# Mutating a minibinder against a bacterial tRNA methyltransferase

The target was a putative bacterial tRNA (cytidine(34)-2'-O)-methyltransferase.

Target sequence: MSLNIVLFQPEIPQNTGNIARTCVLTNSKLHLIKPLGFSLDEKHLRRAGLDYWKYLDLTIYESYEELREKYKDSNFYFSTTHGNNFYTDVKYSDGDFIVFGRESSGLPDEIRDSDPSKCIRVPMINTTTRSLNLSNTVAIVTYEALRQVGFPDMK

Starting binder sequence: QSPSSRRDQMTFIARLVLRGAEDDPNATEEQRARARRIAERYLRYARNGDWEAFQRFMREERQ

Here is the predicted structure of the unmutated complex.
Amino acid sequence: MSLNIVLFQPEIPQNTGNIARTCVLTNSKLHLIKPLGFSLDEKHLRRAGLDYWKYLDLTIYESYEELREKYKDSNFYFSTTHGNNFYTDVKYSDGDFIVFGRESSGLPDEIRDSDPSKCIRVPMINTTTRSLNLSNTVAIVTYEALRQVGFPDMK
Amino acid sequence: QSPSSRRDQMTFIARLVLRGAEDDPNATEEQRARARRIAERYLRYARNGDWEAFQRFMREERQ
Repeated sequence: MSLNIVLFQPEIPQNTGNIARTCVLTNSKLHLIKPLGFSLDEKHLRRAGLDYWKYLDLTIYESYEELREKYKDSNFYFSTTHGNNFYTDVKYSDGDFIVFGRESSGLPDEIRDSDPSKCIRVPMINTTTRSLNLSNTVAIVTYEALRQVGFPDMK
Repeated sequence: QSPSSRRDQMTFIARLVLRGAEDDPNATEEQRARARRIAERYLRYARNGDWEAFQRFMREERQ
């Protein structure tokens, strides 16, 4: 099973680095939508592994619209705290796209509201603390999709 | 994919190769030196906009 993980305008390089490692280890493809909120010359892209990065399937886009035009026939889910579906309530299939928003402000309304039935959330208790870290949310959703199909070729 | 996005992609991979080796406590000095050479090559491709060479070398590294 191969998922497509989309980061919309990611802001925190440590999250992007952690997510890239998750993508390699799960045979997922990583898609980044510019602008990135960090310089690619920064030293904050940290996750160890001599051989991991040669297997990263990465694509960077100037805009979300560029990605959607390329994959207009694909199935898209949108991770948002406003989603009516728990991430466990939908059925994931090979090649699905899951779009995650900016760390500070989430997905733009235009993207989030484009298909409300495809919005998913990771449930959390109601606190005054911040939401789950982006890299944790990506890992949770990715592994639910993998669980549904029985962790193919994974040990 | 625009030329700017291609350069960013090549730079991103170069930084991950370099940091992966430098931050690995189990890496030998030879492994770190190889990672530096690979990262420098990808950064040259990014500076020159040499997307075809980048893709070719990436395929070779995967083998």

All structures and outcomes below were predicted by a model and, though plausible, were never verified by measurement.

1. Q1H, in the binder's N-terminal loop, lowered predicted affinity, so the starting design remained the running best. Gln1 had hydrogen-bonded to the backbone of target Ile60. Histidine may have been unable to reproduce that bond, but the variant could not be placed reliably.

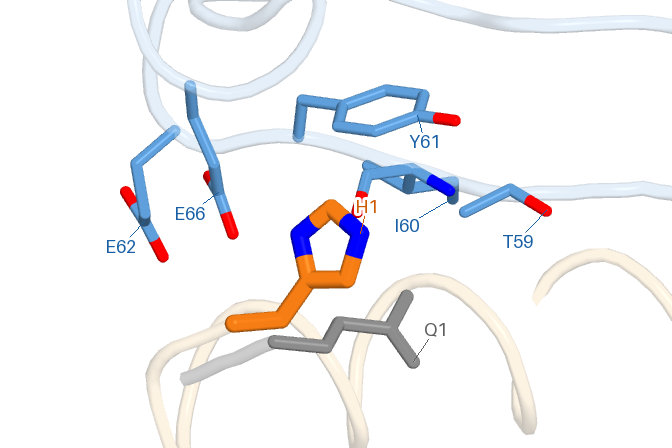
Q1H overlaid on the earlier pose, with the old side chain gray, the new one orange and target residues, including Ile60 and Glu62, blue. The close-ups each come from a single predicted structure, whose polar contacts are dashed; the text follows the consensus of the predictions, so the two can differ.

2. Computed binding went down with L16I in helix 1, and the mutation was dropped. Leu16 had rested against target Trp53 and hydrogen-bonded to it through its own backbone. The new binding geometry was uncertain; isoleucine's branching near the backbone possibly suited this helical site poorly.

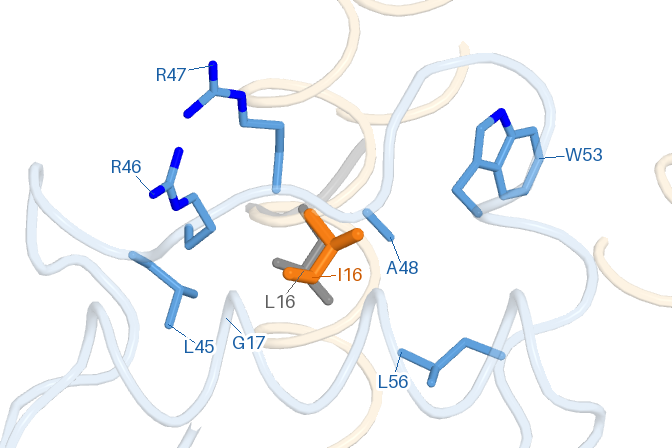
L16I near target Leu45, Ala48, Trp53 and Leu56.

3. L16Y was paired with E61Y in helix 3; predicted affinity fell, and neither was kept. Leu16 had contacted target Trp53, while the backbone of binder Glu61 had bonded to target Lys54. With no dependable structure, the contacts offered no explanation, and neither tyrosine could be blamed alone.

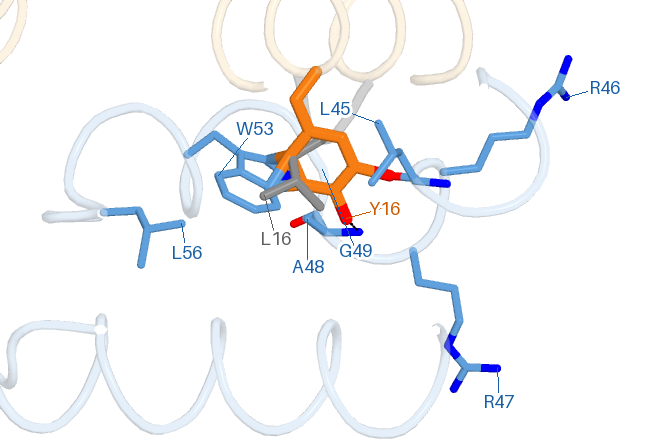
L16Y beside target Ala48, Trp53 and Leu56.

4. Together, I13M, R15N, L16F and V17L in helix 1 raised predicted affinity, giving a new running best. Phe16 lost the backbone bond to target Trp53 but packed against target Ala20, Ala48, Trp53 and Leu56. Leu17 leaned on that tryptophan, which valine had only grazed. Met13 kept target Leu56 but left Leu58, and Asn15 traded a salt bridge with target Asp41 for a hydrogen bond to the Leu40 backbone. Broader hydrophobic packing probably helped, although no mutation was isolated.

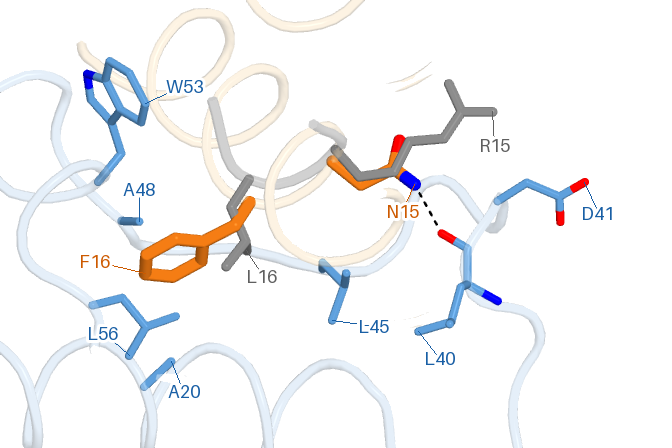
L16F and R15N among target Ala20, Leu40, Asp41, Trp53 and Leu56.

5. With T11L in helix 1, computed binding went down, and threonine stayed. Thr11 had packed against target Leu40, seemingly a suitable neighbor for leucine. The variant had no trustworthy placement, leaving the decline unexplained.

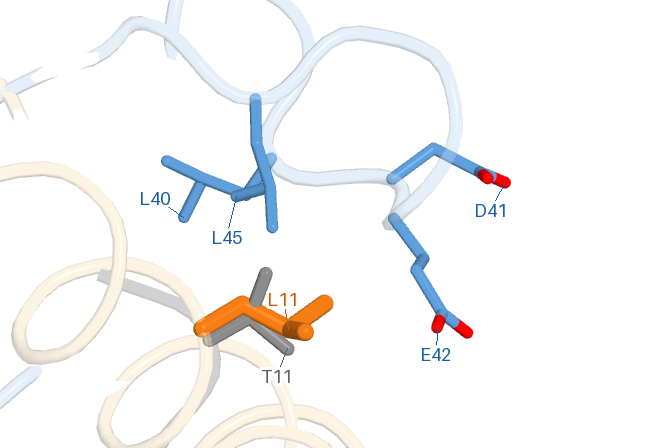
T11L beside target Leu40 and Asp41.

6. Predicted affinity fell sharply with D8S, L17Q, I38V and E61Y, which were discarded. Asp8 in helix 1 had formed a salt bridge with target Lys34, while binder Leu17, Ile38 and Glu61 had converged on target Trp53 from all three helices. No reliable complex emerged. Removing the charge and weakening the hydrophobic cover were both plausible causes.

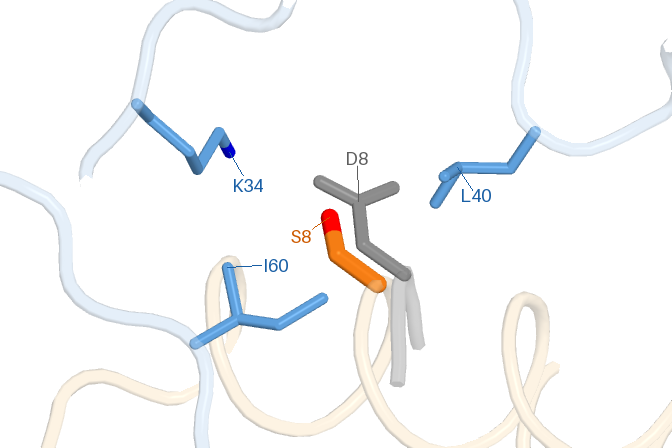
D8S near target Lys34, Leu40 and Ile60.

7. R19G in helix 1 sent computed binding up and joined the running best. Arg19 had lain against target Lys43 and bonded to its backbone; Gly19 merely brushed target Arg46 and Ala48. Binder Arg62 also gained packing with target Tyr55. Removing a bulky positive side chain beside this basic target loop may have relieved repulsion or crowding.

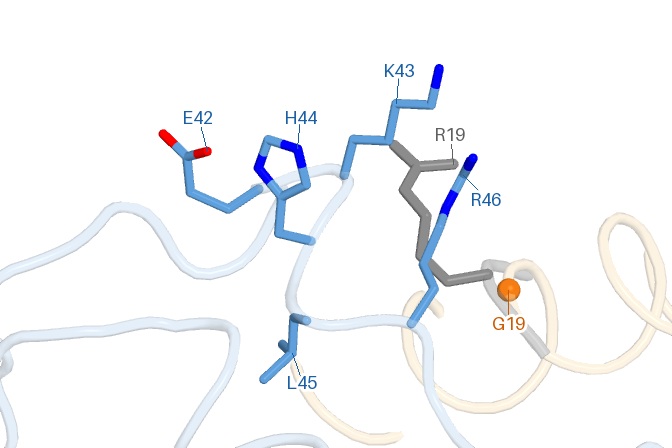
R19G facing target Lys43, His44 and Arg46.

8. S5K in helix 1 and A27M in the following loop brought a large fall in predicted affinity and were rejected. Ser5 had packed against target Ile60 and hydrogen-bonded to Glu62, whereas binder Ala27 had scarcely reached target Leu50. Lysine might have disrupted the serine's short-range bonds, but the pose was uncertain and the two effects inseparable.

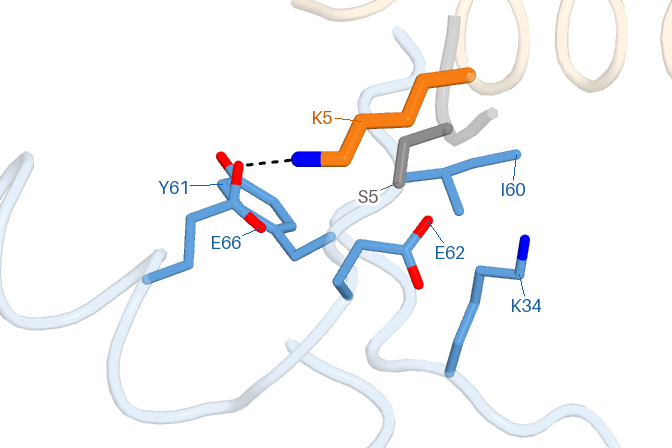
S5K near target Lys34, Ile60 and Glu62.

9. Predicted affinity rose with Q9V in helix 1, which was carried forward. Gln9 had hydrogen-bonded to the backbone of target Leu58 and Ile60. Valine gave up those bonds but still packed against both residues and added Thr59. Binder Ser5 gained a bond to the target Ile60 backbone while losing its own backbone bond to Glu62. A compact nonpolar side chain apparently suited this strand.

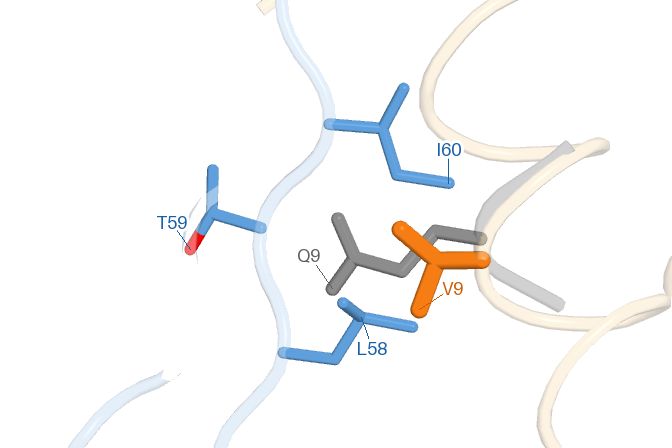
Q9V against target Leu58, Thr59 and Ile60.

10. I38L in helix 2 lowered computed binding and was not retained. Ile38 had pressed against target Trp53, but leucine made no consistent target contact. Since the two are isomers, shape probably mattered here beyond hydrophobicity.

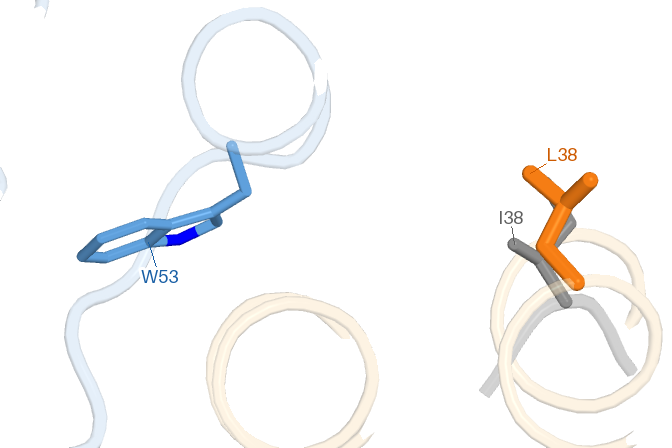
I38L with target Trp53.

11. Computed binding went up with Y42F in helix 2, making this the running best. Both rings packed against target Trp53, and binder Glu61 now did so too. Removing the hydroxyl may have made a more favorable nonpolar environment for the tryptophan.

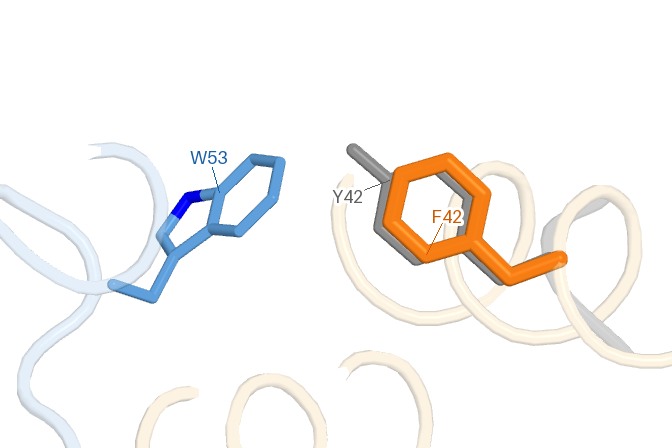
Y42F beside target Trp53.

12. N15Y left predicted affinity essentially unchanged, so the running best kept Asn15. Tyrosine preserved packing with target Asp41 but lost the bond to the Leu40 backbone. New contacts from binder Ala21 and Gln31 to target Leu50 may have offset that loss.

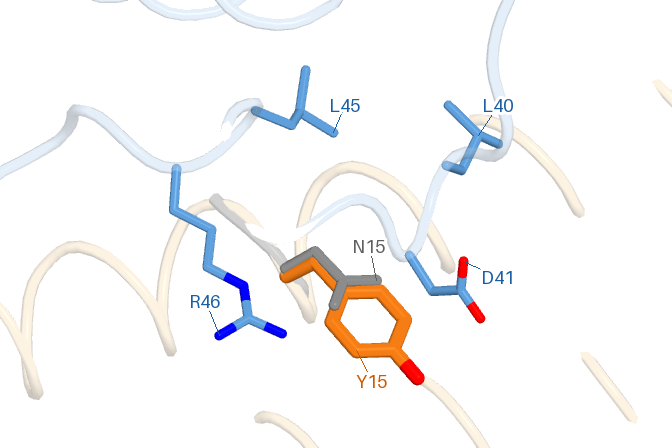
N15Y near target Leu40 and Asp41.

13. Combining S2A, L18T, F57L and E61Q drove computed binding far down, and the set was dropped. The binder adopted a different pose. Ser2 had hydrogen-bonded to target Glu62, and binder Phe57 had skimmed target Trp53; neither replacement held a lasting contact. Position 61 exchanged target Trp53 and Lys54 for a faint touch on Tyr52, while position 18 drifted from near target Arg46 to near Arg21. The rearrangement could not be traced to one mutation.

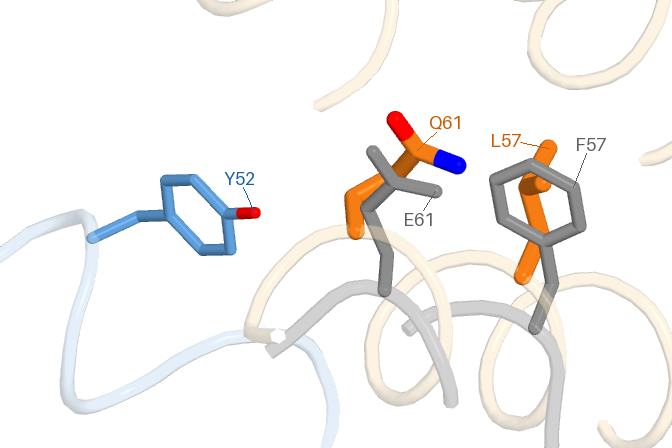
E61Q and F57L with target Tyr52, the old binder overlaid on the new pose.

14. N15Y, L17V, F42M and M58F, spread over all three helices, cut predicted affinity steeply and were rejected. Tyr15 again lost the bond to target Leu40, while the other replacements still met target Trp53. Elsewhere, binder Ser5 and Glu61 lost packing with target Ile60 and Lys54, respectively, and binder Gly20 lost its backbone bond to target Ala48. These scattered losses suggested a poorer overall fit.

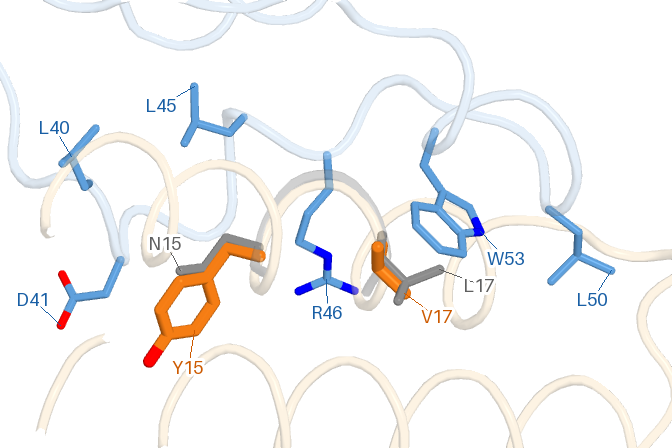
N15Y and L17V among target Leu40, Asp41, Leu50 and Trp53.

15. Computed binding went far down with M13W, so methionine stayed. Either side chain contacted target Trp53 and Leu56. However, binder Ser5 and Val9 lost packing with target Ile60 and Leu58, respectively, and the bond from binder Gly20 to target Ala48 disappeared. The bulky ring may have displaced helix 1, outweighing new links from binder Asp23 and Asp24 to target Arg46 and Leu50.

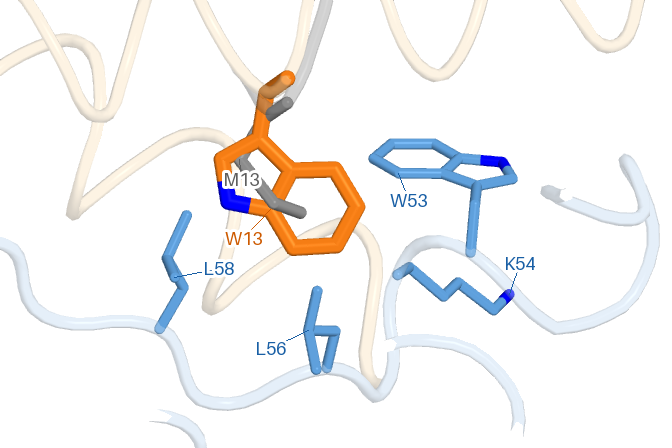
M13W beside target Trp53, Leu56 and Leu58.

16. With T11L and F16M together, predicted affinity rose, and both entered the running best. Leu11, like threonine, packed against target Leu40. Met16 retained target Ala48, Trp53 and Leu56, exchanging Ala20 and Arg47 for Leu45. Binder Asp23 gained a salt bridge with target Arg46, and binder Asp24 and Ala35 engaged target Leu50, although contacts from binder Val9 to target Thr59 and the bond from binder Gly20 to target Ala48 were lost. T11L had been unfavorable in step 5, so flexible methionine or the intervening mutations may have accommodated it.

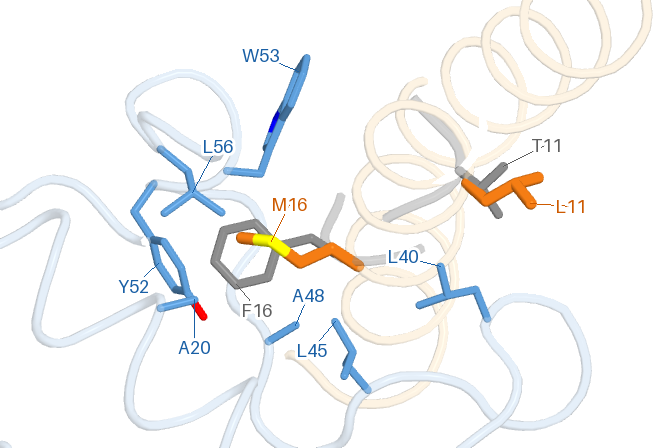
F16M and T11L among target Leu40, Leu45, Ala48, Trp53 and Leu56.

17. G20A, R32L, I38V and E61A lowered computed binding and were not adopted. Val38 and Ala61 maintained their predecessors' packing, and position 32 remained peripheral. Ala20 settled against target Gly49 and Leu50, but binder Asp24 lost its hydrogen bond and Ala35 its packing with that leucine. The added methyl possibly nudged the target loop, though its effect was not isolated.

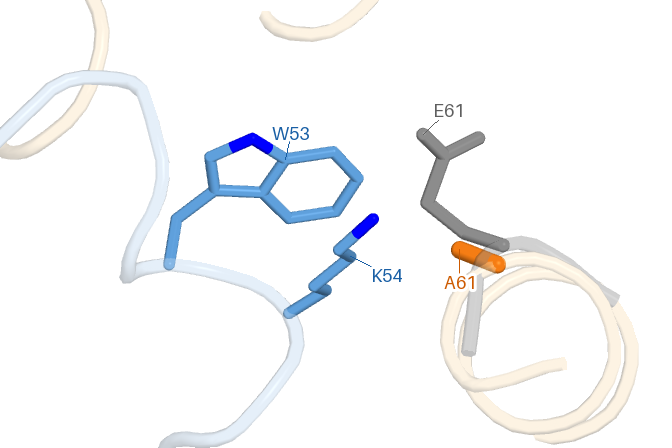
E61A beside target Trp53 and Lys54.

The best design overall came from step 16, with predicted affinity far above the start. It carried Q9V, T11L, I13M, R15N, L16M, V17L, R19G and Y42F.

Final binder sequence: QSPSSRRDVMLFMANMLLGGAEDDPNATEEQRARARRIAERFLRYARNGDWEAFQRFMREERQ

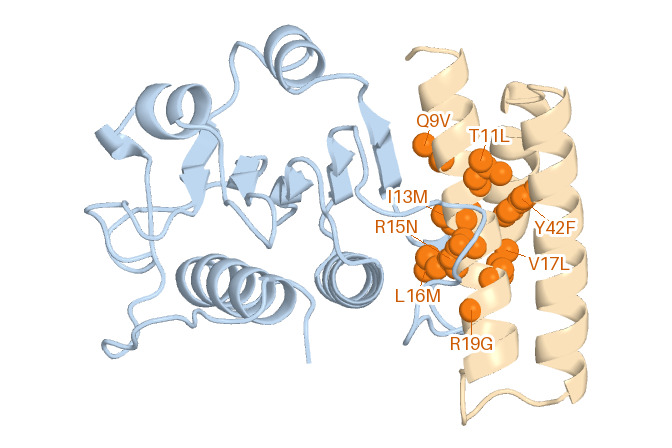
The final complex, with the target pale blue, the binder pale orange and side chains differing from the start as orange spheres.

The predictions favored a hydrophobic face on binder helix 1: compact Val9 against target Leu58 and Ile60, the unchanged binder Phe12 among target Leu32, Leu40, Leu45 and Leu56, and flexible binder Met13 and Met16 against target Trp53 and Leu56. Binder Leu17, Ile38, Phe42 and Met58 completed a nonpolar surround for that tryptophan.

Polar contacts bordered this core in the favored design. Binder Ser2 and Ser5 bonded to target Glu62, binder Asp8 and Asp23 paired with target Lys34 and Arg46, and binder Gln1, Asn15, Asp24 and Arg62 bonded to the target backbone.

On the binder, the predictions argued against histidine at 1, tryptophan at 13, isoleucine at 16 and leucine at 38, preferred glycine to arginine at 19, and accepted leucine at 11 only in a suitable context. Replacing Ser2, Ser5, Asp8 or Glu61 also appeared unfavorable, although that evidence came only from combined mutations.